Engineer: The target is a bacterial DUF6429 domain-containing protein.

Its sequence is: MDKTDAKIAMEELTMMLIYLSHFTEQDRFANKDDKYAWKGYNFDVLNKLDEKDYIRQGSHRAKSMYITKEGEVKAKELLEKYNIADW

The starting binder is: SAERELRNVRRQPRALRKIMRSASPENKEIFADLGRKMMEEGLEEYADSGPLAEKIAADYEKLDAELDEFLQ

A model of the two together, with the target as the first chain:
């Protein structure tokens, strides 16, 4: 696998991990469709996914990020690509 | 709260196990390698989080051993 393929695999794995590890707000009035995830991933990869509008990192100090609808769709496509079952 | 934050962080190792269980043999090694890099970067990101950092490190040590098992 060349360097370009490894970078693509890292981005795709990260997107799948973000989606599979998502959580929702527990507040009674929160929108249950809004999905969030913990930010503990490679900074350059997160910036790339943010640039593509698959996630929104918000403040540098925020520990969690928002998963967009586009990001959710992309993650599900990747799960199919890699033959990985959703929950 | 700190308890809720820890619960959310622990979703990461659960997600990686799910990927490793389902991944084809040729993808398992690639994903394990990348998963380890992500765990190392996550530890660095939250190194100064006190007790949270310790629990994350313990979780990652366990996951690292499990990755070796997936690759056998």
């Amino acid at each position: 696998m060349d360097k370009t393929d490894a970078k693509i695999a890292m981005e795709e794995l990260t997107m799948m991990l973000i989606y599979l590890s998502h959580f929702t707000e527990q507040d009674r009035f929160a929108n249950k469709d809004d999905k969030y995830a913990w930010k503990g991933y490679n900074f350059d990869v997160l910036n790339k996914l943010d640039e593509k509008d698959y996630i929104r990192q918000g403040s540098h100090r925020a520990k969690s990020m928002y998963i967009t609808k586009e990001g959710e769709v992309k993650a599900k496509e990747l799960l199919e690509k890699y033959n990985i079952a959703d929950w | 709260s700190a308890e809720r934050e820890l619960r959310n962080v622990r979703r990461q190792p659960r997600a990686l196990r799910k990927i490793m269980r389902s991944a084809s043999p040729e993808n398992k090694e690639i994903f394990a390698d990348l998963g380890r890099k992500m765990m190392e970067e996550g530890l660095e990101e939250y190194a100064d989080s006190g007790p949270l950092a310790e629990k994350i490190a313990a979780d990652y040590e366990k996951l690292d051993a499990e990755l070796d098992e997936f690759l056998q």

Every structure and binding outcome here is predicted, not measured.

What happens with Q12R, in the binder's first helix?

Analyst: Computed binding goes down, so the starting design remains the parent sequence. Arginine keeps glutamine's hydrogen bond and packing with target Y41 and adds hydrogen bonds to the backbone of target K39 and G40. But binder A15, K18 and L34 lose touch with target S21, L20 and L13, respectively. Fitting the longer side chain may shift the binder at the expense of that packing.

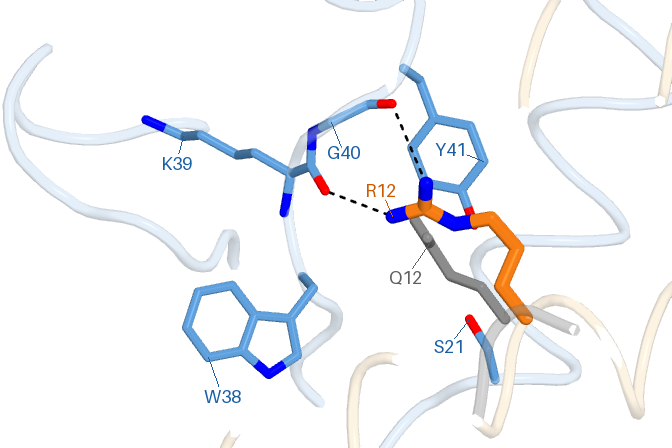
Q12R with target S21, W38, K39, G40 and Y41, showing the old side chain in gray, the new one in orange and target residues in blue. Only one of the repeated predictions is pictured each time, with dashes for its possible hydrogen bonds; the text goes by what most predictions agree on, which may be fewer bonds.

Engineer: What about A15F, a turn further along?

Analyst: The predicted effect is strongly negative. Binder A15 lies against target L20 and S21, and with phenylalanine there is no reliable model of the complex. The likely reason is that a space suited to a methyl group cannot take an aromatic ring.

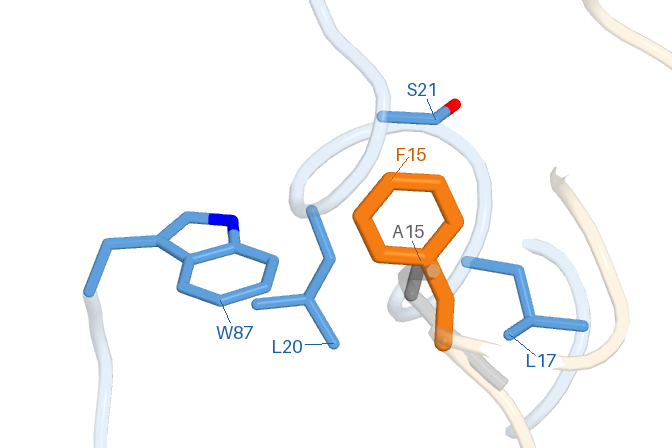
A15F beside target L17, L20, S21 and W87.

Engineer: And L16F and K18N in the first helix, with E41Q in the second?

Analyst: Computed binding drops. Phenylalanine keeps leucine's contact with target L17 and also reaches L13. Asparagine retains target W87 and the backbone bond to A85, but gives up lysine's contacts with L20 and D86. Glutamine still touches target N42 without glutamate's hydrogen bonds. These losses may outweigh the gains, which include new backbone bonds from binder Q12 and Y46, but the mutations cannot be judged separately.

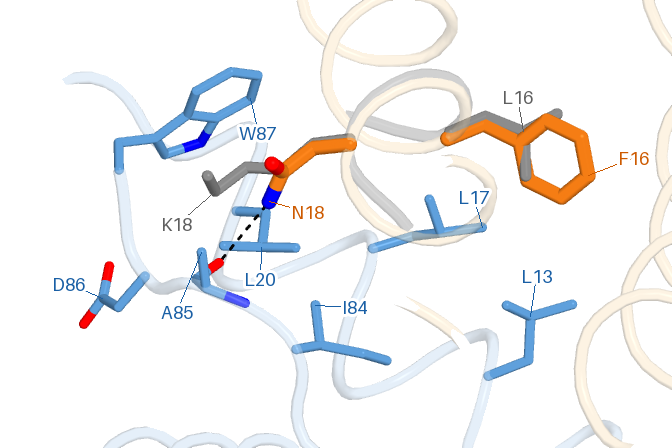
K18N and L16F among target L13, L17, L20, I84, A85, D86 and W87.

Engineer: How does a mutant with F31Y, K37W and Y46D fare, all in the second helix?

Analyst: Its computed binding falls sharply. In the parent sequence, binder F31 sits among target L13, M16 and Y82, binder K37 rests on target M10, and binder Y46 covers target W38 and G40. The mutant cannot be placed with confidence. An added hydroxyl, a bulky ring or a charge replacing an aromatic could each disturb this packing.

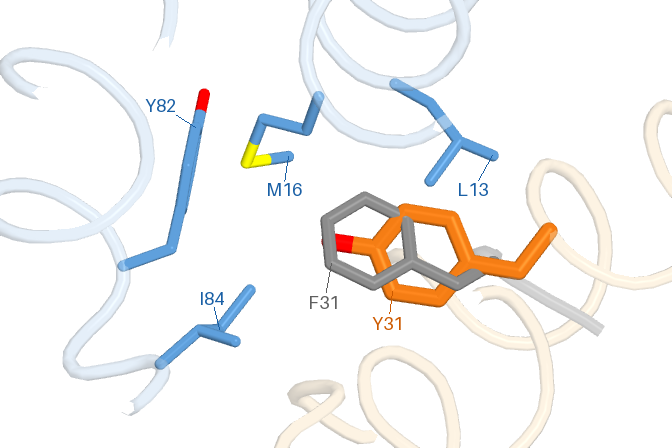
F31Y with target L13, M16, Y82 and I84.

Engineer: What comes of A15V together with I30V and M38W in the second helix?

Analyst: A large negative predicted effect, with no dependable bound structure. Binder M38 normally fits among target M10, L13, T14, L17 and Y41, where tryptophan may be too big. Valine could also crowd the space around binder position 15, or weaken the contact of binder position 30 with target M1. None is isolated here.

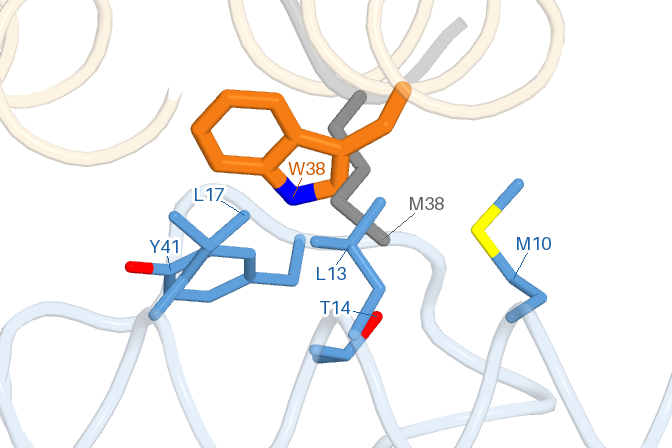
M38W amid target M10, L13, T14, L17 and Y41.

Engineer: What does E5Y do, near the start of the first helix?

Analyst: Computed binding is essentially unchanged, and the parent sequence stays. Tyrosine lies against target W38 as glutamate does, but cannot form the salt bridge to target K63. Binder Q12 also loses its hydrogen bond to target Y41. Either those interactions add little, or the aromatic contact makes up for them.

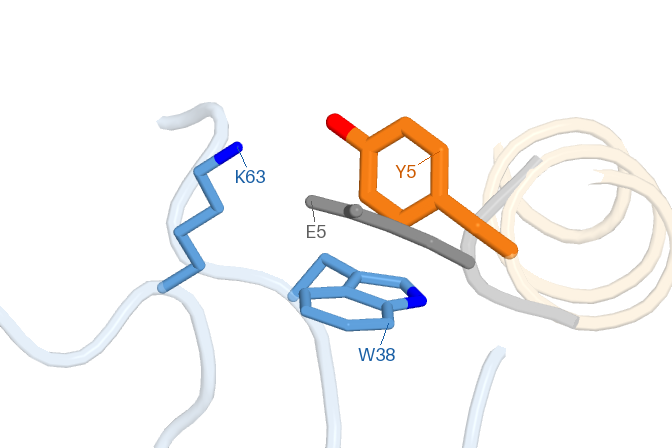
E5Y next to target W38 and K63.

Engineer: And M38I by itself?

Analyst: Computed binding goes up, and this mutant becomes the parent sequence. Isoleucine keeps methionine's contacts with target M10, L13, L17 and Y41 while dropping T14, and binder L34 comes away from target L13. The contacts alone don't explain the gain. Possibly a stiffer, branched side chain gives up less freedom on settling into this hydrophobic patch.

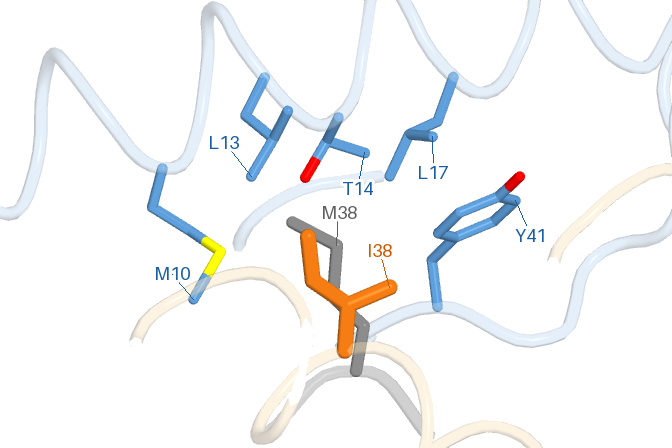
M38I surrounded by target M10, L13, T14, L17 and Y41.

Engineer: How about N27D, early in the second helix?

Analyst: The predicted effect is positive, so N27D joins M38I in the parent sequence. Aspartate touches target Y82 just as asparagine does, and binder K18 loses contact with target L20. No new interaction accounts for the result. A negative charge near the start of a helix often stabilizes it, which may apply here.

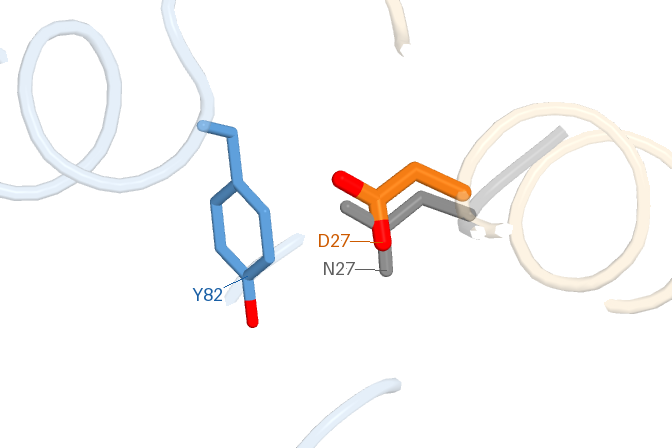
N27D alongside target Y82.

Engineer: Take Q12R and S22D in the first helix, plus P51D in the third. What follows?

Analyst: Computed binding goes down steeply, and no trustworthy arrangement emerges. In the parent sequence, binder Q12 engages target W38, G40 and Y41, binder S22 touches target I84, and binder P51 makes no lasting contact. Q12R is a suspect, being unfavorable alone in the starting design. The aspartate at binder position 22 might also sit poorly beside a hydrophobic residue.

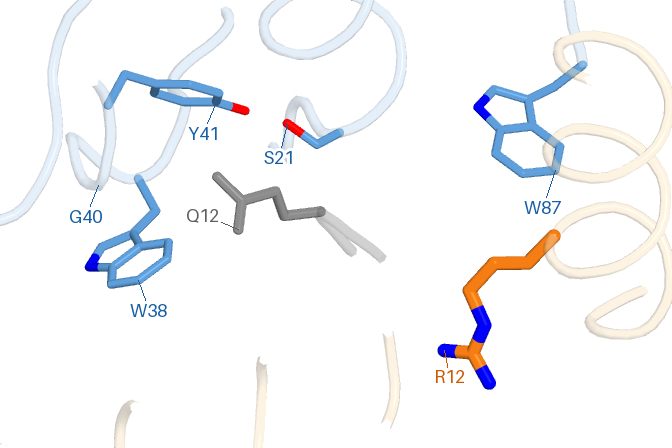
Q12R laid onto the parent's pose, with target S21, W38, G40, Y41 and W87.

Engineer: What about V9L and A15S in the first helix, with I38M?

Analyst: This mutant has a strongly negative predicted effect, and its position on the target is uncertain. Leucine enlarges binder V9, which rests on target W38. Serine makes binder position 15 polar where alanine meets target L17, L20 and S21. Methionine undoes the earlier gain at binder position 38. Their shares of the loss can't be separated.

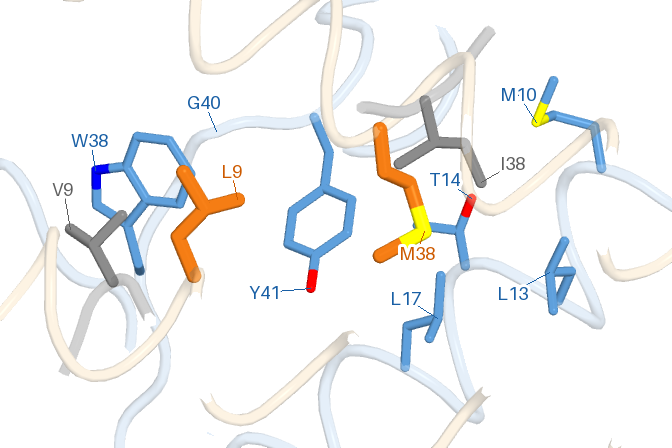
I38M and V9L overlaid on the parent's pose, with target M10, L13, T14, L17, W38, G40 and Y41.

Engineer: And G42V in the second helix, with P51D and Y60N in the third?

Analyst: Computed binding rises, and all three enter the parent sequence. Binder G42 only grazes target W38 and G40, whereas valine sits against G40. Binder E5 and N8 gain packing with target W38, while binder Q12 trades its backbone bond to target G40 for one to W38. Valine may fill a gap and steady the helix better than glycine. Neither third-helix position holds a steady target contact before or after, but they could act through the fold, so the credit belongs to the set.

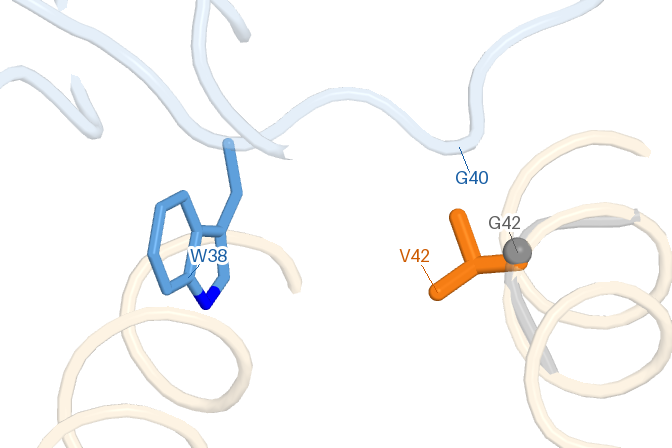
G42V near target W38 and G40.

Engineer: What is the effect of S22Q, late in the first helix?

Analyst: Computed binding holds about level, so serine stays. Serine hydrogen-bonds to the backbone of target N83. The longer glutamine bonds to the backbone of target A85 instead and lies against I84 and A85. It looks like an even exchange along the same loop.

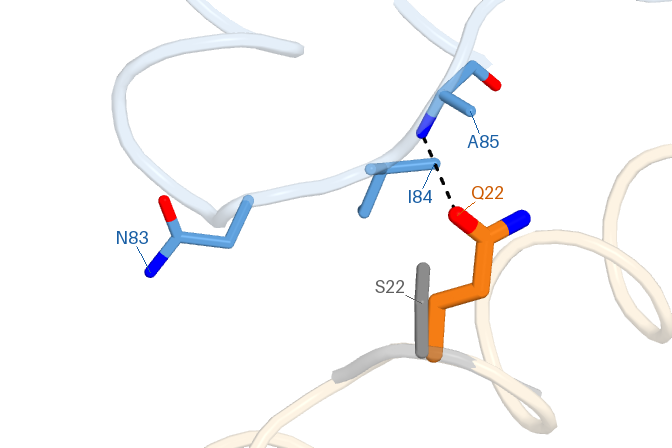
S22Q with target N83, I84 and A85.

Engineer: How does L34W fare, midway along the second helix?

Analyst: Its predicted effect is negative. Leucine contacts target A9 and M10. Tryptophan keeps M10 and swaps A9 for packing and a backbone hydrogen bond at target A6. Meanwhile binder I38 loses target M10, and binder I19 moves from target M16 to L13. The large ring probably unsettles the neighboring hydrophobic fit.

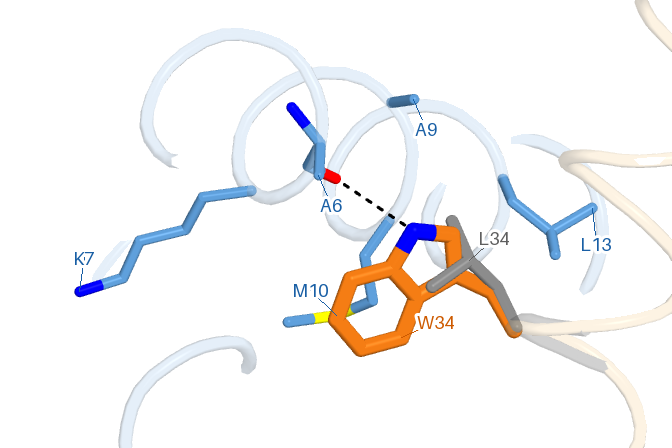
L34W beside target A6, K7, A9, M10 and L13.

Engineer: And F31M, a turn earlier?

Analyst: The predicted effect is neutral, and the mutation is not kept. Methionine retains target Y82 but exchanges phenylalanine's contacts with target L13 and M16 for M1. Binder I19 picks up target L13, and binder D27 bonds to the backbone of target M1. The neighbors seem able to compensate around a flexible hydrophobic replacement.

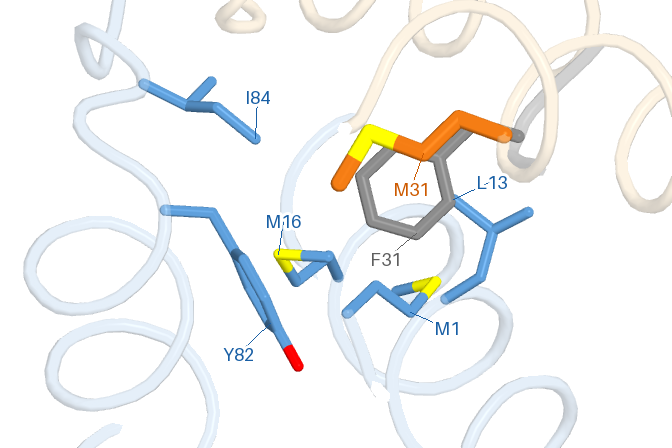
F31M among target M1, L13, M16, Y82 and I84.

Engineer: Back in the first helix, what does K18M do?

Analyst: Computed binding barely moves, so lysine remains. It touches target D86 and W87 and hydrogen-bonds to the backbone of A85 and D86. Methionine keeps only the W87 contact, while binder S22 gains a bond to the backbone of target A85. That replacement, along with a long side chain against the tryptophan, may be enough.

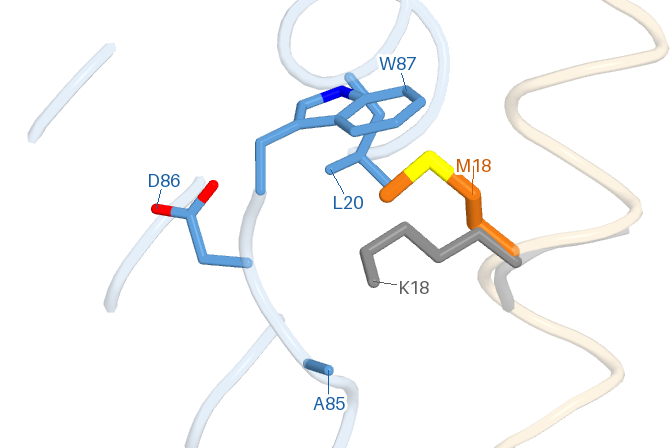
K18M with target L20, A85, D86 and W87.

Engineer: What about I30M in the second helix?

Analyst: There is no clear change in computed binding, and the parent sequence stands. Both side chains rest on target M1, with small contact shifts elsewhere. The end of the target chain may be pliable enough to accept either hydrophobic shape.

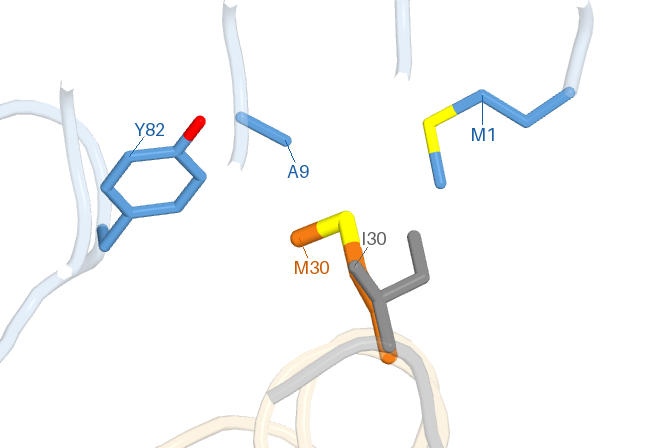
I30M near target M1, A9 and Y82.

Engineer: And A15S on its own?

Analyst: Computed binding goes down by a wide margin, leaving no convincing model of the complex. Alanine's methyl group is tucked against target L17 and L20. Serine adds only a hydroxyl, but burying it between leucines probably costs its bonds to water with little in return. Taken with A15F, this suggests the site needs something both small and nonpolar.

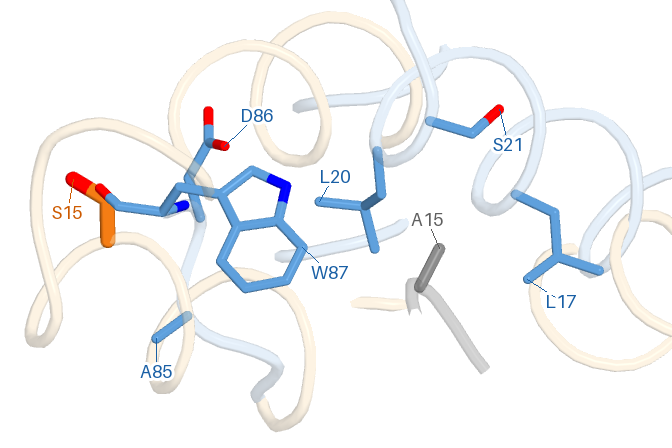
A15S placed on the parent's pose, with target L17, L20, S21, A85, D86 and W87.

Engineer: How about R11Y, in the same helix?

Analyst: The predicted effect is negative. Arginine lies along target S21 and F23 and hydrogen-bonds to the backbone of target H22. Tyrosine keeps only S21, and neighboring binder Q12 loses its backbone bonds to target W38 and K39. A rigid ring apparently cannot reproduce arginine's flexible reach into this loop.

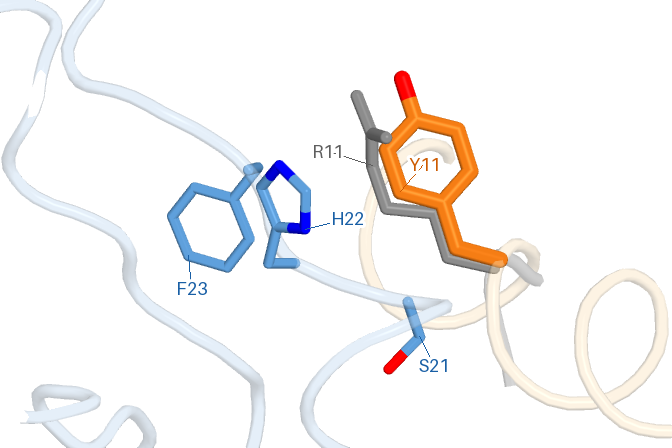
R11Y beside target S21, H22 and F23.

Engineer: What happens with E5L and N8L in the first helix, combined with F31Y?

Analyst: Computed binding drops heavily, and the mutant has no reliable placement. Binder E5 and N8 both touch target W38, and leucine at position 5 cannot keep the salt bridge to target K63. F31Y adds a hydroxyl where phenylalanine meets target L13, M16 and Y82. Both mutants carrying it fare badly, which casts suspicion on it, though each has other mutations too.

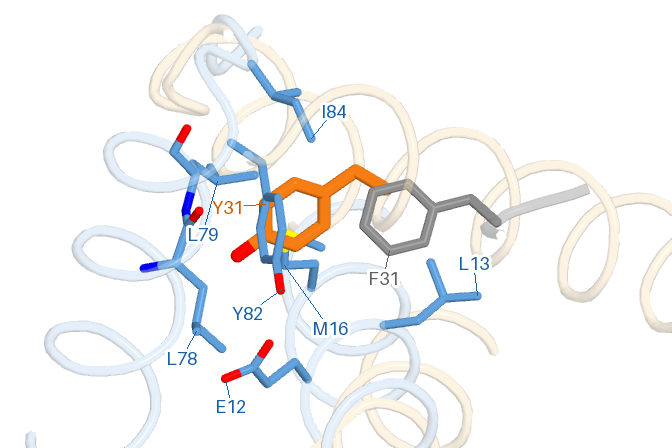
F31Y superimposed on the parent's pose, with target E12, L13, M16, L78, L79, Y82 and I84.

Engineer: Which design is best overall?

Analyst: The one carrying N27D, M38I, G42V, P51D and Y60N. Its computed binding is far above the starting design's, and its interface is predicted with confidence.

Its sequence is: SAERELRNVRRQPRALRKIMRSASPEDKEIFADLGRKIMEEVLEEYADSGDLAEKIAADNEKLDAELDEFLQ

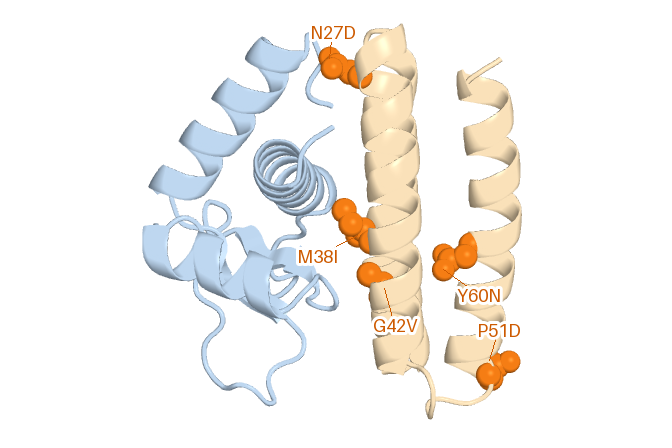
The whole final complex, with the target in pale blue, the binder in pale orange and side chains that differ from the start as orange spheres.

Engineer: So what does this target want from a binder?

Analyst: The predictions favor two helices covering the hydrophobic surface formed by target M10, L13, M16, L17 and L20. Binder A15, L16, I19, F31, L34 and I38 supply that cover. Position 15 looks especially strict, preferring alanine to both a bulky and a polar replacement. Isoleucine is favored over methionine at 38 and leucine over tryptophan at 34, while 31 accepts phenylalanine or methionine, with tyrosine in doubt.

Around that core, they favor polar side chains that reach the target's loops: binder R11 for the backbone of target H22, and binder Q12 for target Y41 and the nearby backbone. Aspartate suits binder position 27, and binder V42 against target G40 is favored as part of a set with two third-helix mutations. Binder positions 5, 18, 22 and 30 each tolerate a substitution. The things to avoid are extra bulk or polarity in the close-fitting core, and new hydrogen bonds that come at the cost of neighboring packing.